Biochemist: The target is an Arc-like DNA binding domain-containing protein from Pseudomonadaceae.

Target sequence: MAKNKPSQGARKTETLTLRLDPKVKLMIELISRIRRQSITGVVEAAIEEIAFDLDAPFVSGGEAHPMSLLSSVSEIWSTDESERFIQLCTYLPSLITYEEQRLWETIKASKFFLTDCIGDNAQYWDVPGVGNVDRQNVRRWWQDLLAHVEDNKESRTIVPFEPPF

Starting minibinder: SPRDRLIRLHIDEVYDMMDRARAARDRRRRDRIVAKTVERSAYTVRLAEGTTNEGLKQRVYKLDGLVLAYAAAHRRQ

Predicted complex (target, then binder):
Amino acid sequence: MAKNKPSQGARKTETLTLRLDPKVKLMIELISRIRRQSITGVVEAAIEEIAFDLDAPFVSGGEAHPMSLLSSVSEIWSTDESERFIQLCTYLPSLITYEEQRLWETIKASKFFLTDCIGDNAQYWDVPGVGNVDRQNVRRWWQDLLAHVEDNKESRTIVPFEPPF
Amino acid sequence: SPRDRLIRLHIDEVYDMMDRARAARDRRRRDRIVAKTVERSAYTVRLAEGTTNEGLKQRVYKLDGLVLAYAAAHRRQ
Repeated sequence: MAKNKPSQGARKTETLTLRLDPKVKLMIELISRIRRQSITGVVEAAIEEIAFDLDAPFVSGGEAHPMSLLSSVSEIWSTDESERFIQLCTYLPSLITYEEQRLWETIKASKFFLTDCIGDNAQYWDVPGVGNVDRQNVRRWWQDLLAHVEDNKESRTIVPFEPPF
Repeated sequence: SPRDRLIRLHIDEVYDMMDRARAARDRRRRDRIVAKTVERSAYTVRLAEGTTNEGLKQRVYKLDGLVLAYAAAHRRQ
């Protein structure tokens, strides 16, 4: 029986289109030539350096602690959009947008997404708004939740999510 | 515990900072990274004073010693 390690999948890329000052565009191009890196590589390296230098107010145990944005993103990142969102609201709540806050409040107001702090969530039992979120349920119903929040974006109050069954 | 998890995250960050200091392209960049690493390691020591996990506490103290030794080896006056 052959034992093969799972290969890592190819990293997905996303496109960002920007309007840049022409002088800045020239700088990117010349840095690319000096460093022998792709333009994408230059930009990614520059952002990573900024994220390393910039401290974010990382919340743990109900208190904000200095941690680099780079390290904070490592704790937040997931290929699963719902997990990434929950991590963002958990660790960097002061940096979320109004729309993100409404989505987060909808999750917390929806008894369907709440559970006791058991199993994988036990280590977060003392973190407000995190310790009782059923992450598996949020993941399962993520697209329906997003549609629900969009359908109620004009509401002045948070409308809890209830599954269609 | 939430404190122990936070301490471990900061340990990881300090190690990453040390790796970045070693890989820095020039001396000025390296010295900036080292200064930040010393500050972060000192913060991590303060976090560790709040744990009852003696093994974790000793990991933090050992790491701080490595950071300070590296900083001393590369100090500029």

All structures and effects on binding here are computed predictions, not measurements.

Step 1 combines R5H and D16L in the binder's first helix. Arg5 meets the target's Glu75, Tyr91 and Tyr124, while Asp16 grazes its Phe52 and Leu70. What happens to affinity?

Structural biologist: Predicted affinity rises, and this becomes the running best. His5 hydrogen-bonds to target Glu75, and Leu16 rests against Phe52. Leucine plausibly suits that oily surface better than a carboxylate, but neither replacement can be credited separately.

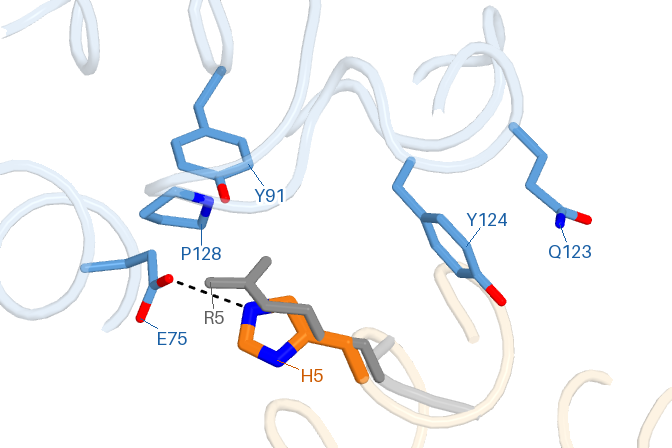
R5H near target Glu75, Tyr91 and Tyr124, with the old side chain gray, the new one orange and target residues blue. Dashes in these pictures mark polar contacts in a single prediction; the text follows the consensus of the predictions, so the two can differ.

Biochemist: Step 2 pairs P2F with K36L. Pro2 now touches target Tyr124. Lys36, in the second helix, forms a salt bridge with target Asp55 and a hydrogen bond to Asp53's backbone. Your verdict?

Structural biologist: Very unfavourable; predicted binding drops sharply. No reliable bound arrangement emerges. Leucine cannot make lysine's polar bonds, though either replacement could be responsible.

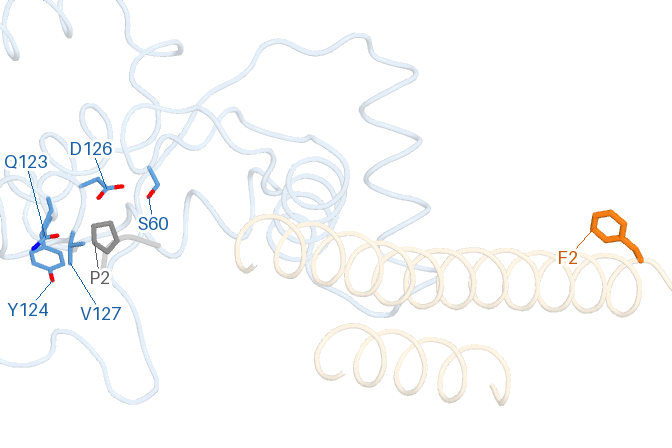
P2F overlaid on the earlier pose, near target Tyr124 and Asp126.

Biochemist: Step 3 is P2A with I33S. Pro2 lies against target Tyr124, and second-helix Ile33 against target Phe52. How does it compare with the running best?

Structural biologist: It probably underperforms by a wide margin. Ala2 only brushes target Ser60, and Ser33 finds no lasting partner. Losing hydrophobic cover over Phe52 is a plausible cause.

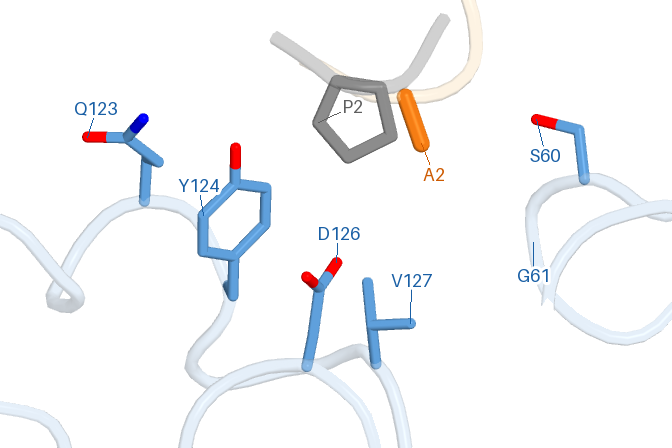
P2A near target Ser60 and Tyr124.

Biochemist: Step 4 is E13I. First-helix Glu13 touches target Met67 and hydrogen-bonds to Ser71 and to Ser68's side chain and backbone. Is the binder stickier?

Structural biologist: No, it is predicted to be far less sticky, with no dependable placement on the target. Isoleucine cannot accept those hydrogen bonds, which likely anchor the helix.

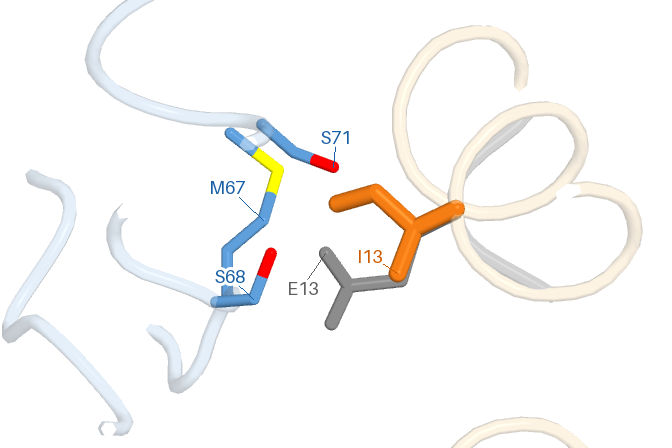
E13I overlaid on the earlier pose, near target Met67, Ser68 and Ser71.

Biochemist: Step 5 is R40N. Arg40, in the second helix, forms a salt bridge with target Asp55 and leans on Pro66. Where does affinity go?

Structural biologist: Computed affinity falls steeply. Asn40 just skims Pro66, and the bridge is gone. Asparagine presumably lacks the reach and charge this spot needs.

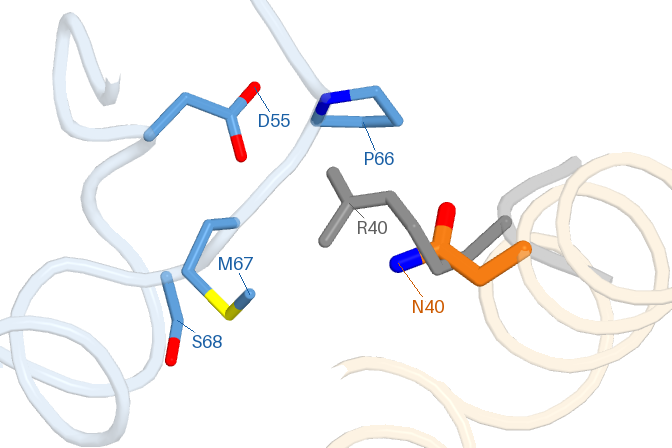
R40N near target Asp55 and Pro66.

Biochemist: Step 6 combines P2D, at the contact with target Tyr124, and R40D, at the contacts with Asp55 and Pro66. What is the verdict?

Structural biologist: Strongly unfavourable for predicted binding. Asp2 makes a backbone hydrogen bond with target Ser60 and touches Gly61, but Asp40 has no consistent contact. A negative charge probably sits poorly near Asp55, although the replacements' effects are entangled.

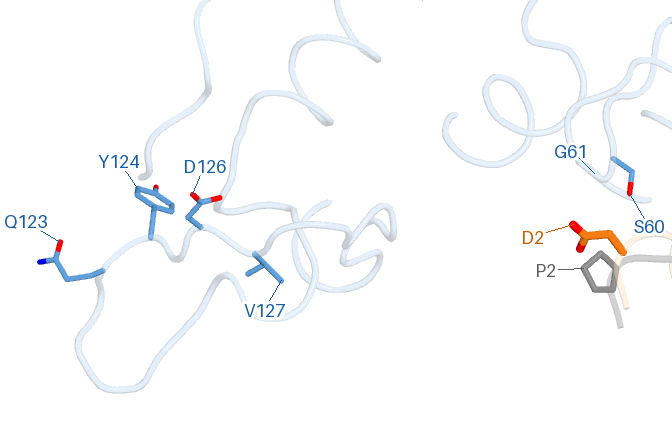
P2D near target Ser60, Gly61 and Tyr124.

Biochemist: Step 7 joins P2A, again beside target Tyr124, with Y43H. Second-helix Tyr43 hydrogen-bonds to target His65 and lies against it and Pro66. How does this compare?

Structural biologist: It probably matches the running best, which stays unchanged. Ala2 grazes target Val127, and His43 lightly touches His65 and Pro66. A polar ring may be an adequate substitute there. P2A's being tolerated here also points toward I33S as the trouble in step 3.

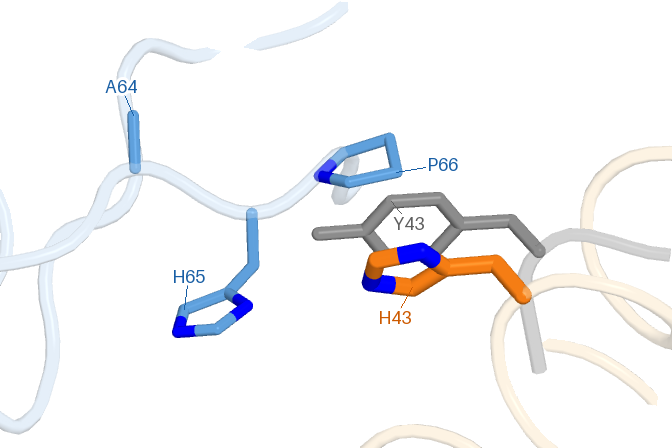
Y43H near target His65 and Pro66.

Biochemist: Step 8 is I33V with K36R. Ile33 covers target Phe52, and Lys36 bonds to Asp55 and Asp53's backbone. Any stickier?

Structural biologist: No, less sticky in the prediction. Val33 still meets Phe52. Arg36 keeps the Asp55 bridge and touches Asp53, but lacks the backbone hydrogen bond. Exact size and shape may matter at either position.

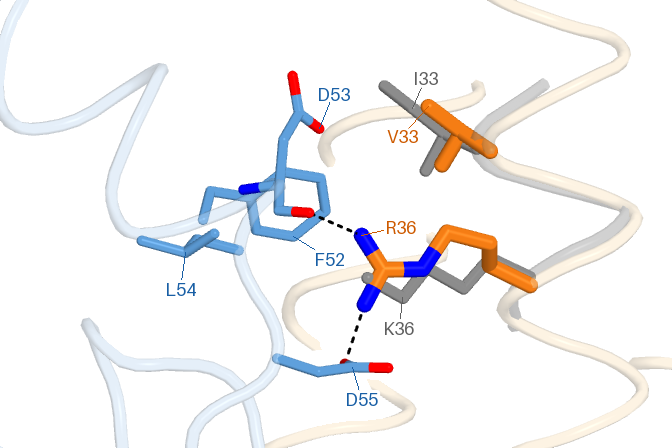
K36R and I33V near target Phe52, Asp53 and Asp55.

Biochemist: Step 9 is L9F. First-helix Leu9 nestles against target Phe58, Met67 and Glu75. What does affinity do?

Structural biologist: It is predicted to fall a long way. Phe9 touches Phe58, Glu75 and Tyr91 but leaves Met67, and binder His5 and Lys36 lose their hydrogen bonds. The ring may be too bulky, shifting the binder.

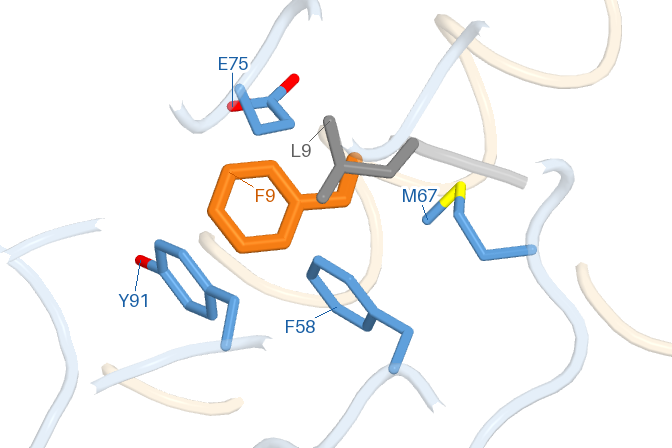
L9F near target Phe58, Met67, Glu75 and Tyr91.

Biochemist: Step 10 is L6Q. Leu6, a helical turn earlier, contacts target Phe58, Ser60 and His65. How would you judge it?

Structural biologist: Very unfavourable; modelled binding goes well down. Gln6 hydrogen-bonds to Ser60's backbone and touches His65, but loses Phe58. The polar bond apparently cannot repay the lost hydrophobic contact.

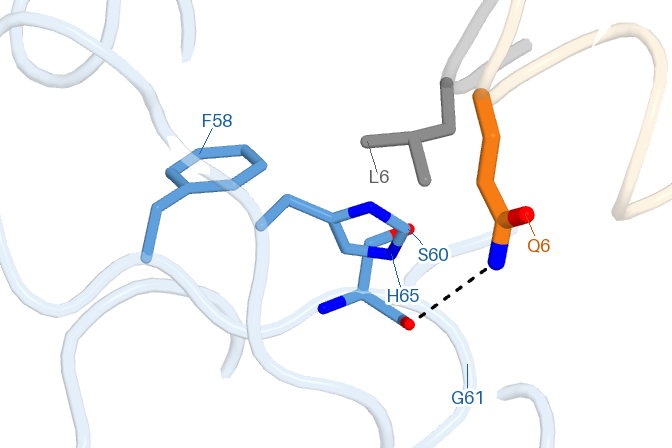
L6Q near target Phe58, Ser60 and His65.

Biochemist: Step 11 is Y43I, replacing the tyrosine that bonds to target His65 and rests on Pro66. How does it measure up to the running best?

Structural biologist: It probably falls far short. Ile43 only brushes Pro66, and binder His10 and Arg40 lose their hold on that proline. Since histidine was tolerated, this position may need a flat, polar ring.

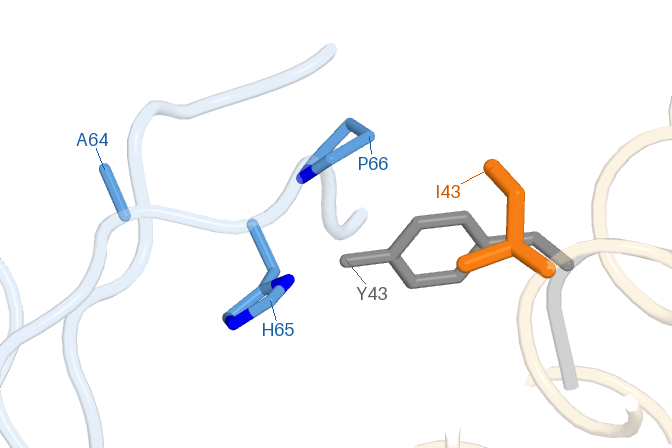
Y43I near target His65 and Pro66.

Biochemist: Step 12 combines M17I and K36M. First-helix Met17 touches target Phe52, while Lys36 engages Asp53 and Asp55. Does the binder stick better?

Structural biologist: No, it is expected to stick far less well, and its bound position is uncertain. Methionine lacks lysine's charge, and branched isoleucine may fit Phe52 poorly; either could matter.

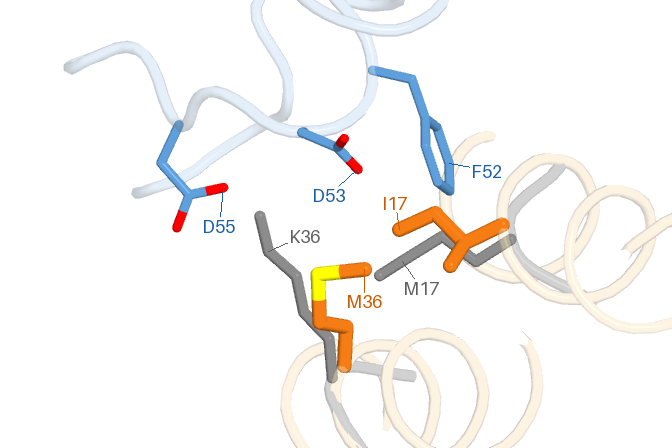
K36M and M17I overlaid on the earlier pose, near target Phe52, Asp53 and Asp55.

Biochemist: Step 13 is H10L. His10, in the first helix, hydrogen-bonds to the backbone of target Pro66. What happens to affinity?

Structural biologist: Predicted affinity rises, so H10L joins R5H and D16L in the running best. Leu10 gives up the hydrogen bond and settles against target Met67. Nonpolar contact with methionine seems worth more here.

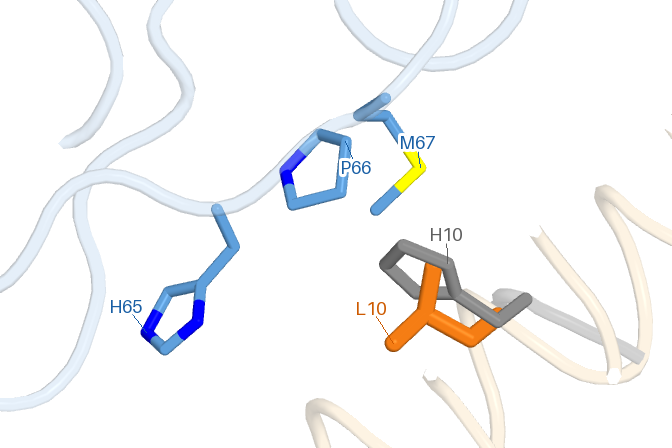
H10L near target Pro66 and Met67.

Biochemist: Step 14 is R40Y, replacing the arginine that pairs with target Asp55 and touches Pro66. Your verdict?

Structural biologist: Strongly unfavourable for computed binding. Tyr40 hydrogen-bonds to Asp55 and contacts Pro66 and Met67, while binder Leu6 loses target Phe58. A neutral hydrogen bond seems a poor substitute for the salt bridge.

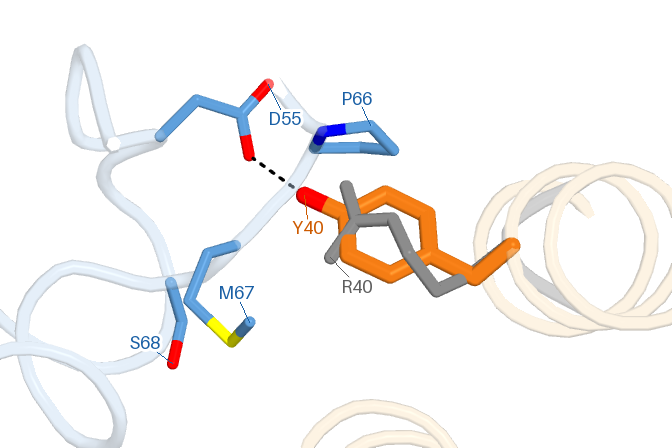
R40Y near target Asp55, Pro66 and Met67.

Biochemist: Step 15 is R20L. First-helix Arg20 lies along target Phe52. How does that compare with the running best?

Structural biologist: It probably does far worse. Leu20 still touches Phe52, so that contact doesn't explain it. Binder Leu16 loses Phe52 and Leu6 loses Phe58, suggesting a shifted fit. Arginine's charge may also suit the target's nearby Glu48 and Glu49.

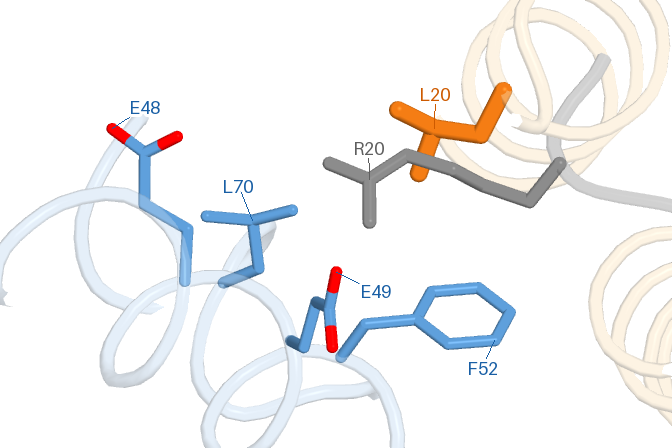
R20L near target Glu48, Glu49 and Phe52.

Biochemist: Step 16 is R40I, again at the arginine contacting target Asp55 and Pro66. Is it stickier?

Structural biologist: No, far less sticky by prediction, and no trustworthy complex emerges. Like asparagine, aspartate and tyrosine, isoleucine offers Asp55 no positive charge, the likely common problem.

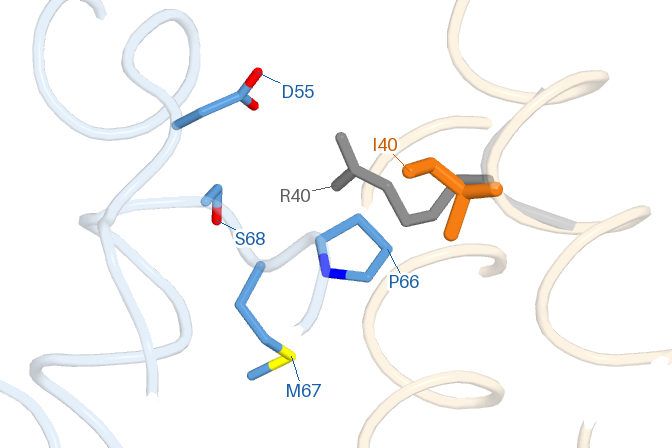
R40I overlaid on the earlier pose, near target Asp55 and Pro66.

Biochemist: Which design is best overall?

Structural biologist: The one from step 13, carrying R5H, H10L and D16L. Its interface is confidently modelled, and it is predicted to bind far better than the starting design.

Final sequence: SPRDHLIRLLIDEVYLMMDRARAARDRRRRDRIVAKTVERSAYTVRLAEGTTNEGLKQRVYKLDGLVLAYAAAHRRQ

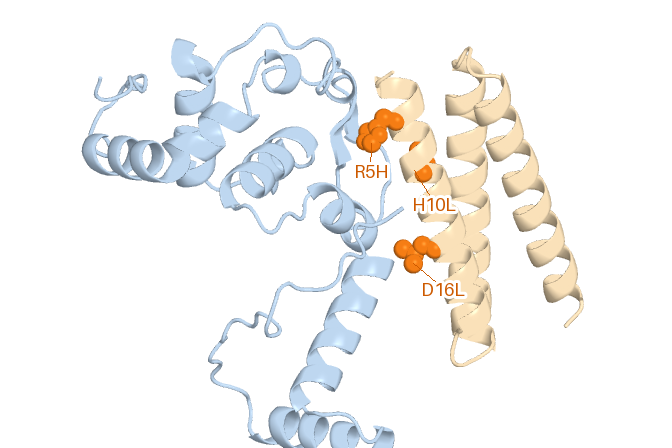
The final complex, with the target pale blue, the binder pale orange and side chains changed from the start as orange spheres.

Biochemist: What does this target want from a binder?

Structural biologist: The predictions favor leucines at binder positions 6 and 9 against target Phe58, and at 10 against Met67. They favor covering target Phe52 with Leu16, Met17, Arg20 and Ile33, though only Arg20 was changed alone.

Among polar contacts, they favor binder Glu13 bonding to target Ser68 and Ser71, and Arg40 pairing with Asp55. Binder Lys36 probably helps there too, but always changed alongside another residue. The binder's His5 serves target Glu75, and position 43 appears to want a polar ring beside His65 and Pro66.

They argue against removing the charge at binder position 13, 20 or 40, making 6 polar, enlarging 9 to phenylalanine, or putting isoleucine at 43.